The target was a MerR family transcriptional regulator from Thermobaculum terrenum, or possibly one domain of it.

Target sequence: MDQDKRLTYYRIETASQVVGMPPATIRYYARVGLVRTRREGREELLDEQEIARLRRIRRLREDLGINTAGVEVVMRLLDELESLRARLAETR

Starting nanobody, numbered sequentially along the chain: QVQLQESGGGLVQAGGSLRLSCAASGIRISVGALAWYRQTPGKQRERIAIIARFKPPEYVDSVKGRFTISRDDAKNTMYLQMNSLIPEDTAVYYCNLEKDDNDDVRSFWGRGTQVTVSS

Modelled complex:
Amino acid sequence: MDQDKRLTYYRIETASQVVGMPPATIRYYARVGLVRTRREGREELLDEQEIARLRRIRRLREDLGINTAGVEVVMRLLDELESLRARLAETR
Amino acid sequence: QVQLQESGGGLVQAGGSLRLSCAASGIRISVGALAWYRQTPGKQRERIAIIARFKPPEYVDSVKGRFTISRDDAKNTMYLQMNSLIPEDTAVYYCNLEKDDNDDVRSFWGRGTQVTVSS
């Protein structure tokens, strides 16, 4: 198989406890596209990558005082930057 | 005081079009996510379209290609263009603004506007 890593998935309630965000906030972020969720039956799940995104969002809000609208902009720009850097690495 | 006011509803023949407007006061529509919901008697309110600042609009399958959500930040107004209407689109349509304010997710609703599609 080409997948060697096991992915750990978190229910929204568990992600809430691990990250320190209310479940309603995490659901809002999923609704607006700041994080992605995967539906398994009745459950909405986040993988470790999305947990890391939630922690980054929390740092921007709490350590830098950036409001939610500003976080949306920052996260979009970071995603674009990572995409551009990946493409540049491929063209070397 | 935050207020959302829908307009543009009414009676229309099948195949016709309507444009709904949602004017906001007391809040800038740019602060959150905007959505249109609809509700028929005996059913729960259903989100049919959503627009956020930095992702493409999303629609439920039943309205894709027929409905278009848009916003005009200068007029502080959201719109729903509804084309090729069918009787199944008959419902009360609500506009919604949702924002997160430091882990306090707030939701604001209009009073709704009736859309009736006759065959």
């Amino acid at each position: 198989m080409d997948q060697d890593k096991r992915l750990t998935y978190y229910r929204i309630e568990t992600a809430s406890q691990v990250v320190g965000m209310p479940p309603a906030t995490i659901r809002y972020y999923a609704r607006v596209g700041l994080v992605r969720t995967r539906r398994e039956g009745r459950e909405e799940l986040l993988d470790e990558q999305e947990i890391a995104r939630l922690r980054r969002i929390r740092r921007l809000r709490e350590d830098l005082g950036i409001n939610t609208a500003g976080v949306e902009v920052v996260m979009r720009l970071l995603d674009e930057l990572e995409s551009l850097r990946a493409r540049l690495a491929e063209t070397r | 005081q935050v207020q959302l006011q829908e307009s543009g509803g009414g009676l229309v023949q099948a195949g016709g079009s309507l444009r709904l407007s949602c004017a906001a006061s007391g809040i800038r529509i740019s602060v959150g996510a905007l959505a249109w919901y609809r509700q028929t008697p005996g059913k729960q309110r259903e989100r049919i379209a959503i627009i956020a600042r930095f992702k493409p609009p999303e629609y439920v399958d039943s309205v894709k290609g027929r409905f278009t959500i848009s916003r005009d930040d200068a007029k502080n107004t959201m719109y729903l263009q509804m084309n090729s209407l069918i009787p199944e689109d008959t419902a009360v349509y609500y506009c919604n603004l949702e924002k997160d304010d430091n882990d306090d997710v707030r939701s604001f609703w209009g009073r709704g506007t009736q859309v009736t599609v006759s065959s």

All structures and binding outcomes described here were predicted by computation rather than measured.

## Design 1: A33V, E98Y, D100L

Combining A33V in CDR1 with E98Y and D100L in CDR3 lowered predicted affinity. Val33 added packing against the target, but Tyr98 exchanged the salt bridge to target Arg31 for packing and a hydrogen bond. Leu100 could not reproduce the aspartate's side-chain hydrogen bonds to target Tyr29 and Thr68. The polar losses probably outweighed the added surface, and the starting sequence remained the working design.

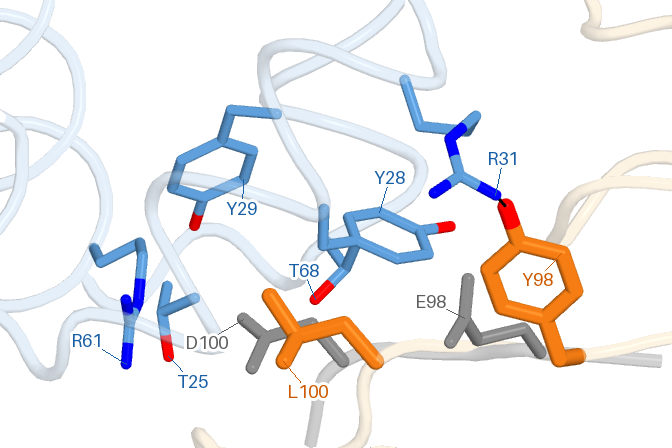
D100L and E98Y near target Tyr28, Tyr29, Arg31 and Thr68, with old side chains gray, new ones orange and target residues blue. The close-ups each come from a single predicted structure, whose polar contacts are dashed; the text goes by what most predictions agree on, which may be fewer bonds.

## Design 2: R53P, D103W

With R53P in CDR2 and D103W in CDR3, the nanobody was predicted to bind more weakly. Binder position 53 stayed peripheral. Asp103 had hydrogen-bonded to target Thr25 and formed a salt bridge with Arg61; tryptophan gave up both for broader packing and a hydrogen bond to target Glu62. That exchange, or proline's constraint on CDR2, may have been responsible.

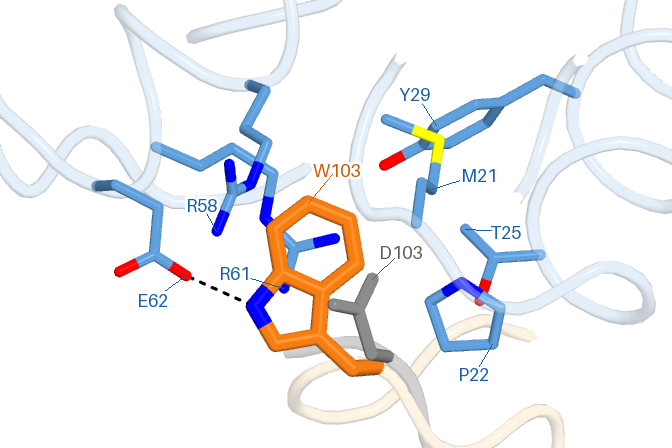
D103W beside target Met21, Pro22, Thr25, Arg58, Arg61 and Glu62.

## Design 3: F54Q, K55I, N102E

Predicted affinity decreased after F54Q and K55I in CDR2 and N102E in CDR3. Phe54 had rested against target Glu72, Val73 and Arg76, whereas the polar glutamine packed only against Arg76. Ile55 lost the lysine's hydrogen bond to the backbone of target Arg31, and Glu102 stayed marginal. A looser CDR2 contact was the likely cost.

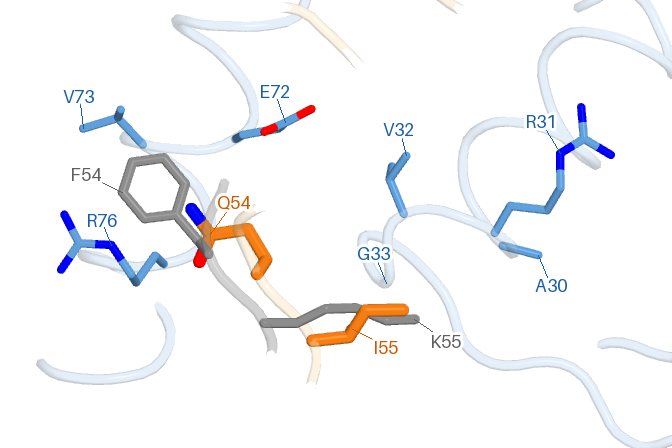
K55I and F54Q near target Arg31, Val32, Glu72, Val73 and Arg76.

## Design 4: K55M, V105S

The pair K55M (CDR2) and V105S (CDR3) was predicted to bind much more weakly. No reliable complex emerged, so only the earlier contacts offered clues. Methionine lacked the amine with which Lys55 had bonded to the target backbone, and serine offered less nonpolar surface than Val105 had presented to target Ala24 and Tyr28.

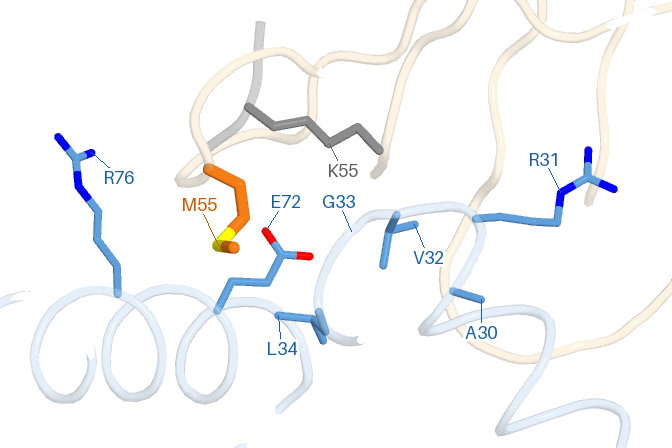
K55M near target Ala30, Arg31, Val32 and Gly33.

## Design 5: D103F, V105L

Two CDR3 replacements, D103F and V105L, left predicted affinity essentially unchanged. Phe103 lost the salt bridge but spread across target Met21, Pro22, Arg58, Arg61 and Glu62, with a backbone hydrogen bond to Thr25. Leu105 kept the valine's partners. Packing apparently could offset the missing charge, although neither replacement was carried forward.

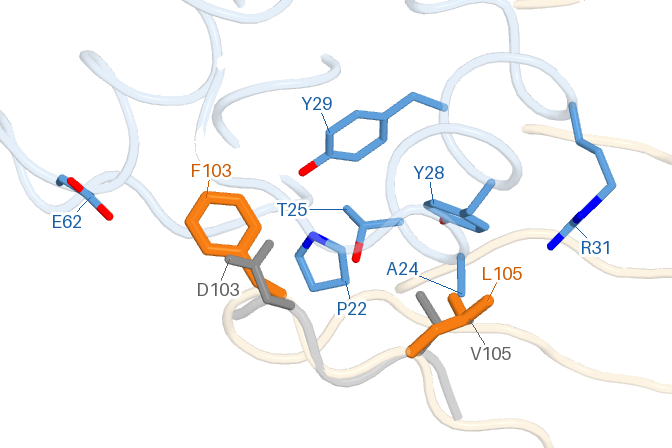
D103F and V105L beside target Pro22, Ala24, Thr25 and Tyr28.

## Design 6: G32S, I50L, D100P

A design carrying G32S in CDR1, I50L in CDR2 and D100P in CDR3 was predicted to bind more weakly. Ser32 made no lasting contact, and Leu50 lay against target Arg31 as isoleucine had. Pro100, having neither a carboxylate nor a backbone NH, lost the hydrogen bonds to target Tyr29 and Thr68, which was the most plausible cause.

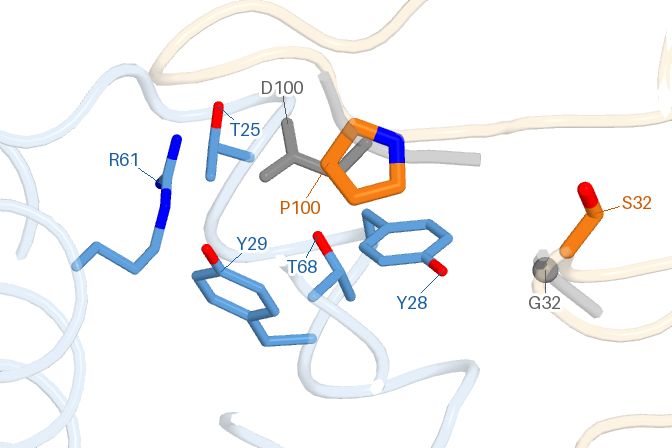
D100P and G32S near target Tyr28, Tyr29 and Thr68.

## Design 7: V31G, A33L

Predicted binding held about steady with V31G and A33L, both in CDR1. Gly31 gained a backbone hydrogen bond to target Tyr28, and Leu33 packed against target Arg31 and Val32, where alanine had made little contact. These additions brought no evident net benefit and were not retained.

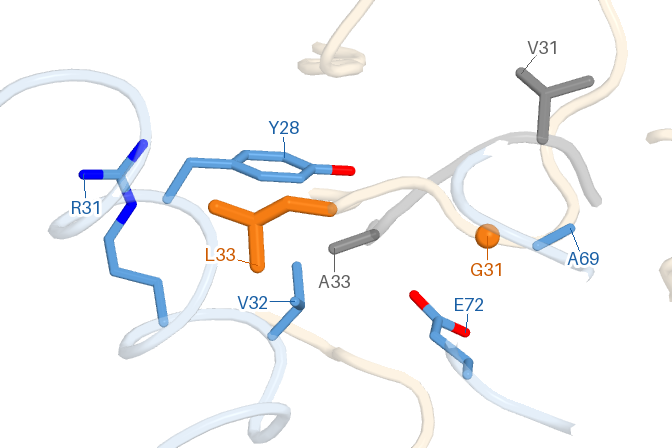
A33L and V31G beside target Tyr28, Arg31 and Val32.

## Design 8: G32F, K99A, D103S

G32F in CDR1, together with K99A and D103S in CDR3, sharply decreased predicted affinity. The binding orientation became uncertain. Binder Gly32 and Lys99 had only grazed target Tyr28, but phenylalanine may have been too bulky for the glycine's place, and Ser103 could not form a salt bridge with target Arg61.

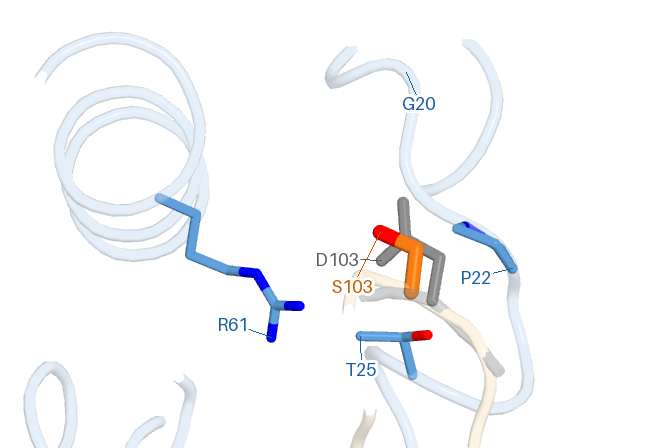
D103S near target Pro22, Thr25 and Arg61.

## Design 9: V31E, F54L

With V31E in CDR1 and F54L in CDR2, the nanobody was predicted to bind more tightly, and this became the working design. Glu31 merely brushed target Tyr28. Leu54 kept contact with target Glu72 and Arg76 but left Val73 for the Gly33–Leu34 loop, while binder Asn102 gained a hydrogen bond to target Arg61. An aliphatic chain may have fitted between loop and helix better than a ring, though the replacements were not tested separately.

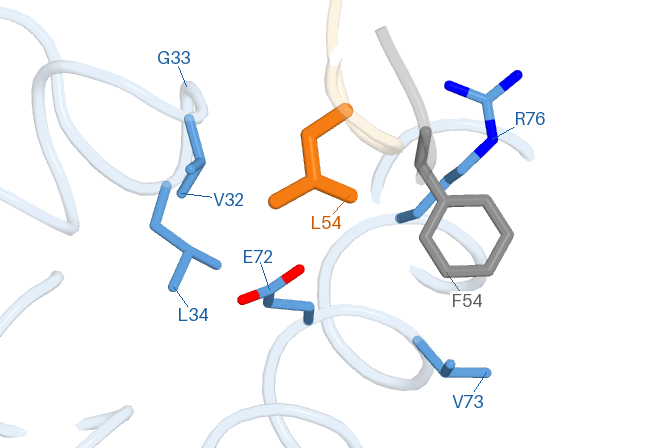
F54L among target Gly33, Leu34, Glu72, Val73 and Arg76.

## Design 10: N102L, V105S

Introducing N102L and V105S into CDR3 caused a large fall in predicted affinity. The complex could not be modelled with confidence. Leucine removed the amide of Asn102, which had hydrogen-bonded to target Arg61, and serine again reduced the surface available to target Ala24 and Tyr28. Suspicion fell on V105S, shared with design 4, but it was never made alone.

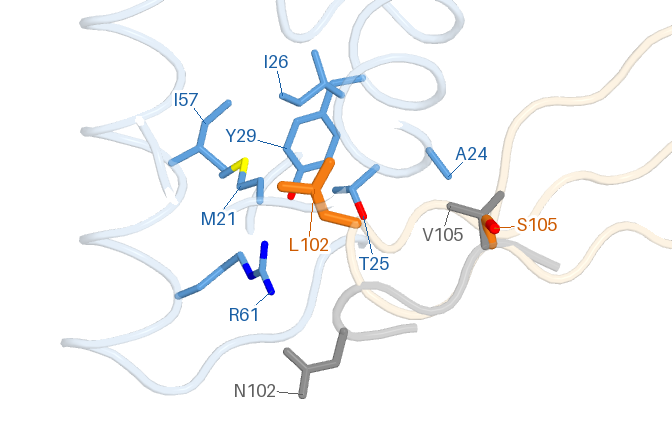
N102L and V105S, laid onto the earlier design's pose, near target Ala24, Thr25 and Arg61.

## Design 11: D103V

The single CDR3 replacement D103V was predicted to bind far more weakly. No dependable arrangement was found. Valine could replace neither the aspartate's hydrogen bond to target Thr25 nor its salt bridge to Arg61, and was presumably too short to compensate through packing as phenylalanine seemed to.

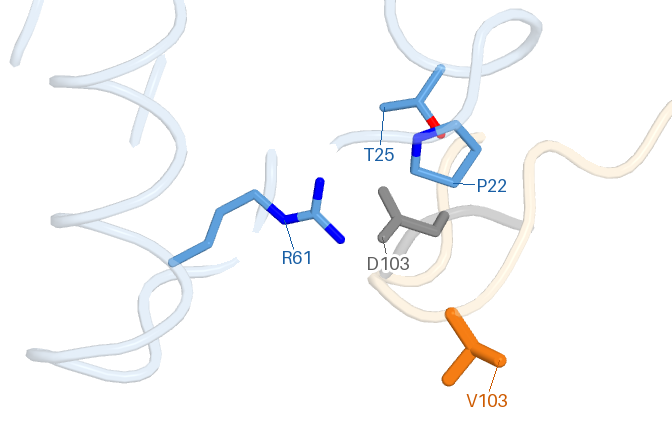
D103V near target Pro22, Thr25 and Arg61.

## Design 12: E31L, D100Q

Predicted affinity dropped steeply with E31L in CDR1 and D100Q in CDR3. The nanobody's placement was unresolved. Asp100 had lain against target Tyr28, and the longer, neutral glutamine may have fitted poorly there. Glu31 had made little contact, but both replacements removed negative charge opposite an arginine-rich surface.

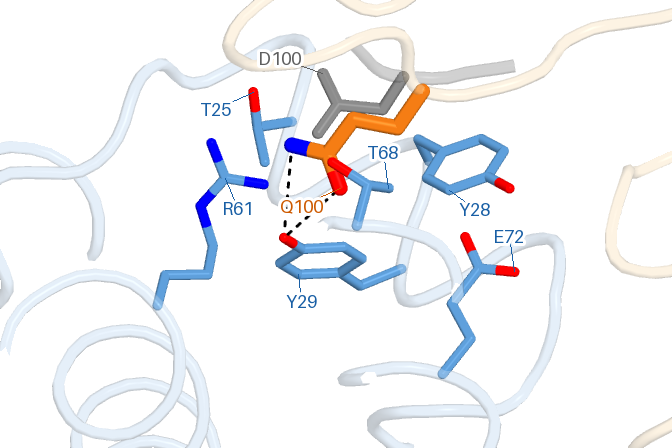
D100Q near target Tyr28, Tyr29 and Thr68.

## Design 13: A33R, N102S, D103G

Much weaker binding was predicted for A33R in CDR1 with N102S and D103G in CDR3. No convincing complex resulted. The CDR3 replacements removed both side chains that had bonded to target Arg61, while Arg33 put a large cation where alanine had skirted target Tyr28 and Val32. Any of these could have contributed.

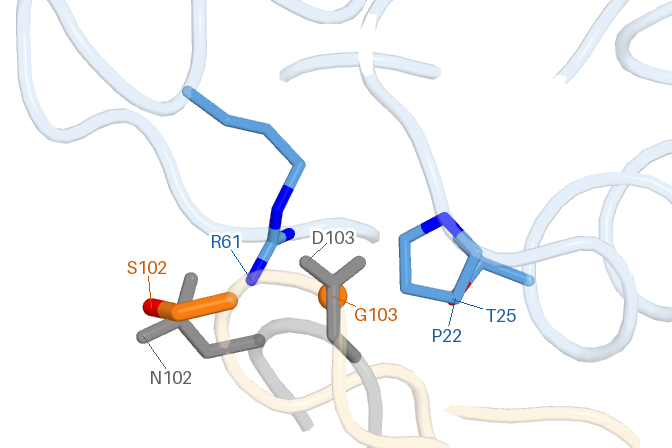
D103G and N102S near target Pro22, Thr25 and Arg61.

## Design 14: D103E

On its own, D103E in CDR3 increased predicted affinity and entered the working design. Aspartate had formed a salt bridge with target Arg61; glutamate, one methylene longer, bridged to Arg58 as well and packed against Met21 and Thr25. The extra reach apparently outweighed the loss of binder Val105's contact with target Ala24 and of binder Lys55's bond to the target Arg31 backbone.

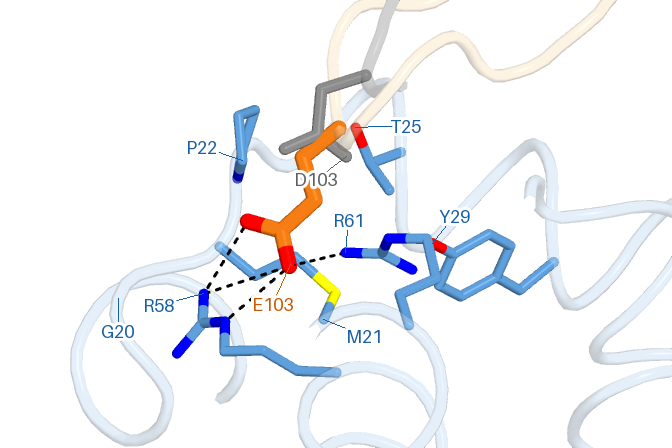
D103E among target Met21, Thr25, Arg58 and Arg61.

## Design 15: S30T, L54M, D104N

A design combining S30T (CDR1), L54M (CDR2) and D104N (CDR3) was predicted to bind more tightly, and all three replacements were carried forward. Thr30 and Asn104 remained at the margins, near target Ala69 and Thr25 respectively. Met54 kept the leucine's partners and also reached target Met75, making its long, flexible chain the likeliest, though unproven, source of the gain.

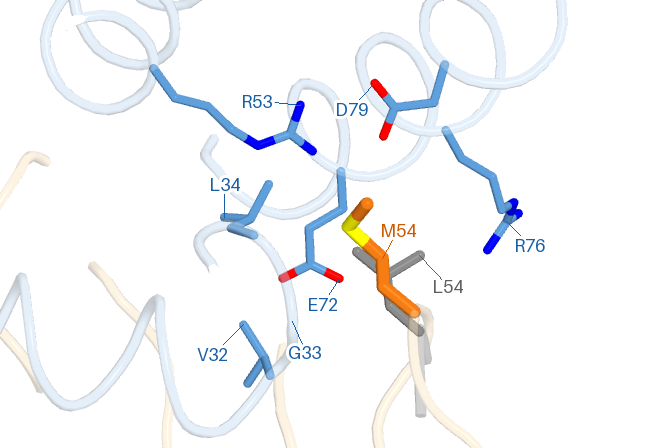
L54M among target Gly33, Leu34, Glu72 and Arg76.

## Design 16: G32M

G32M alone, in CDR1, greatly decreased predicted affinity. Glycine had scarcely touched target Tyr28, and methionine found no stable partner. Binder Met54, however, shifted from target Gly33, Leu34 and Glu72 to Val73. A side chain at binder position 32 may have disturbed the neighbouring loops, consistent with the designs carrying serine or phenylalanine there.

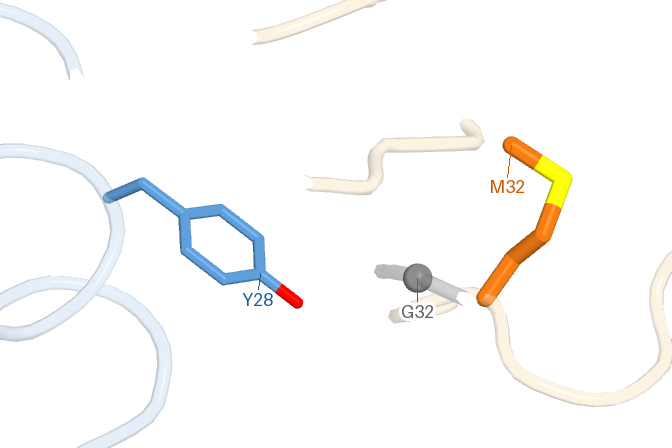
G32M beside target Tyr28.

## Design 17: A33V, I50P, A52M

With A33V in CDR1 and I50P and A52M in CDR2, the nanobody was predicted to bind much more weakly. Its position on the target was left in doubt. Ile50 and Ala52 had rested on target Arg31 and Val32. Proline may have distorted the binder strand, while methionine and valine may have crowded space previously filled by alanines.

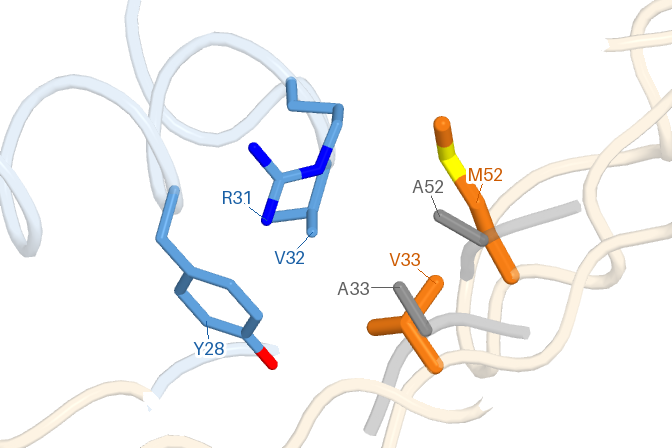
A33V and A52M near target Tyr28, Arg31 and Val32.

## Design 18: K99Y, N102W

The CDR3 replacements K99Y and N102W produced a large decrease in predicted affinity. Tyr99 stayed peripheral, while Trp102 packed against and hydrogen-bonded to target Arg61 and Ile66. Elsewhere, binder Met54 lost target Leu34 and Met75, and binder Asp100 no longer packed against target Tyr29. Accommodating the indole may have shifted the nanobody at the expense of established contacts.

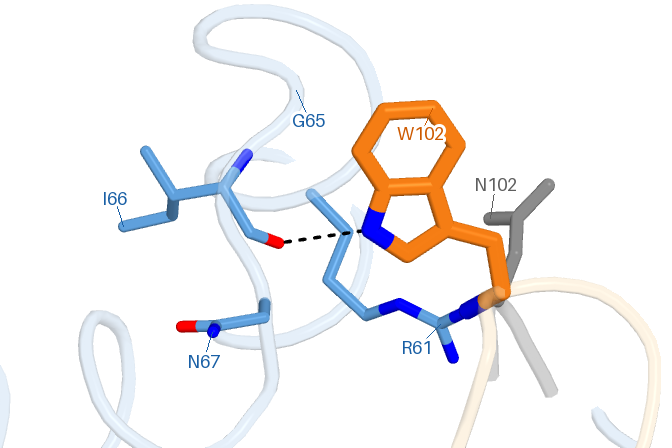
N102W beside target Arg61, Gly65 and Ile66.

## Design 19: K55N, D100L, E103D

Far weaker binding was predicted for K55N in CDR2 with D100L and E103D in CDR3. Asn55 bonded to the backbone of target Val32 rather than Ala30 and lost the lysine's packing. Leu100 forfeited the side-chain hydrogen bonds to target Tyr29 and Thr68, and Asp103 no longer reached target Arg58. Binder Met54 also lost several partners, so the cost was probably distributed.

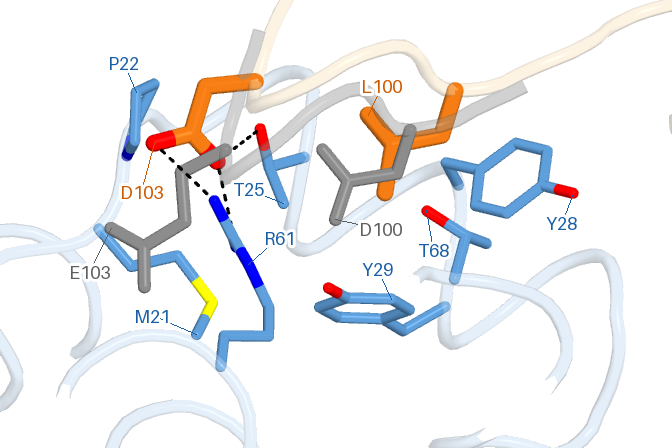
E103D and D100L near target Thr25, Tyr29, Arg61 and Thr68.

## What the predictions favored

Design 15 was the best overall, carrying S30T, V31E, F54M, D103E and D104N. Its complex was modelled with confidence, and it was predicted to bind far more tightly than the starting nanobody.

Its sequence was: QVQLQESGGGLVQAGGSLRLSCAASGIRITEGALAWYRQTPGKQRERIAIIARMKPPEYVDSVKGRFTISRDDAKNTMYLQMNSLIPEDTAVYYCNLEKDDNENVRSFWGRGTQVTVSS

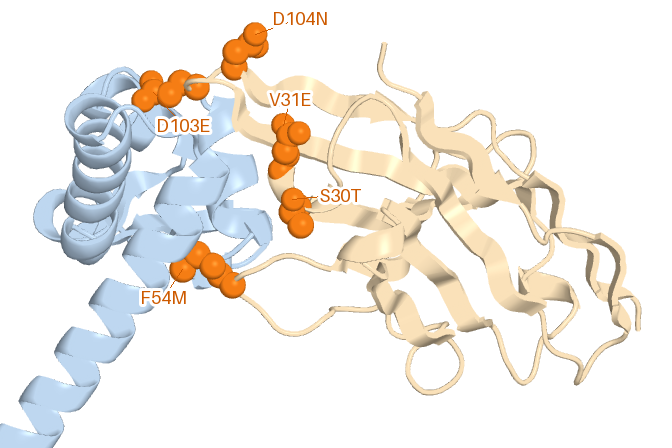
The whole final complex, with the target pale blue, the binder pale orange and side chains differing from the start as orange spheres.

The predictions favored an acidic CDR3. Binder Glu98 paired with target Arg31, Asp100 hydrogen-bonded to target Tyr29 and Thr68, and Glu103 was long enough to engage both target Arg58 and Arg61. Beside them, binder Asn102 supplied a compact polar partner for target Arg61, and Val105 a nonpolar surface for target Tyr28.

In CDR2, they favored a flexible hydrophobic residue at position 54, lying between the target's Gly33–Leu34 loop and the helix bearing Glu72, Met75 and Arg76. Binder Ile50 and Ala52 covered target Arg31 and Val32, Arg53 formed a salt bridge with target Glu72, and Lys55 bonded to the target backbone.

The clearest things to avoid, each tested alone, were a short hydrophobic residue at binder position 103 and a bulky one in place of binder Gly32. Every design that replaced binder Lys55, Asp100 or Asn102, or put serine at 105, also had lower predicted affinity, though always alongside other replacements. Added bulk was not favored where it came at the cost of the existing polar bonds or the seating of Met54.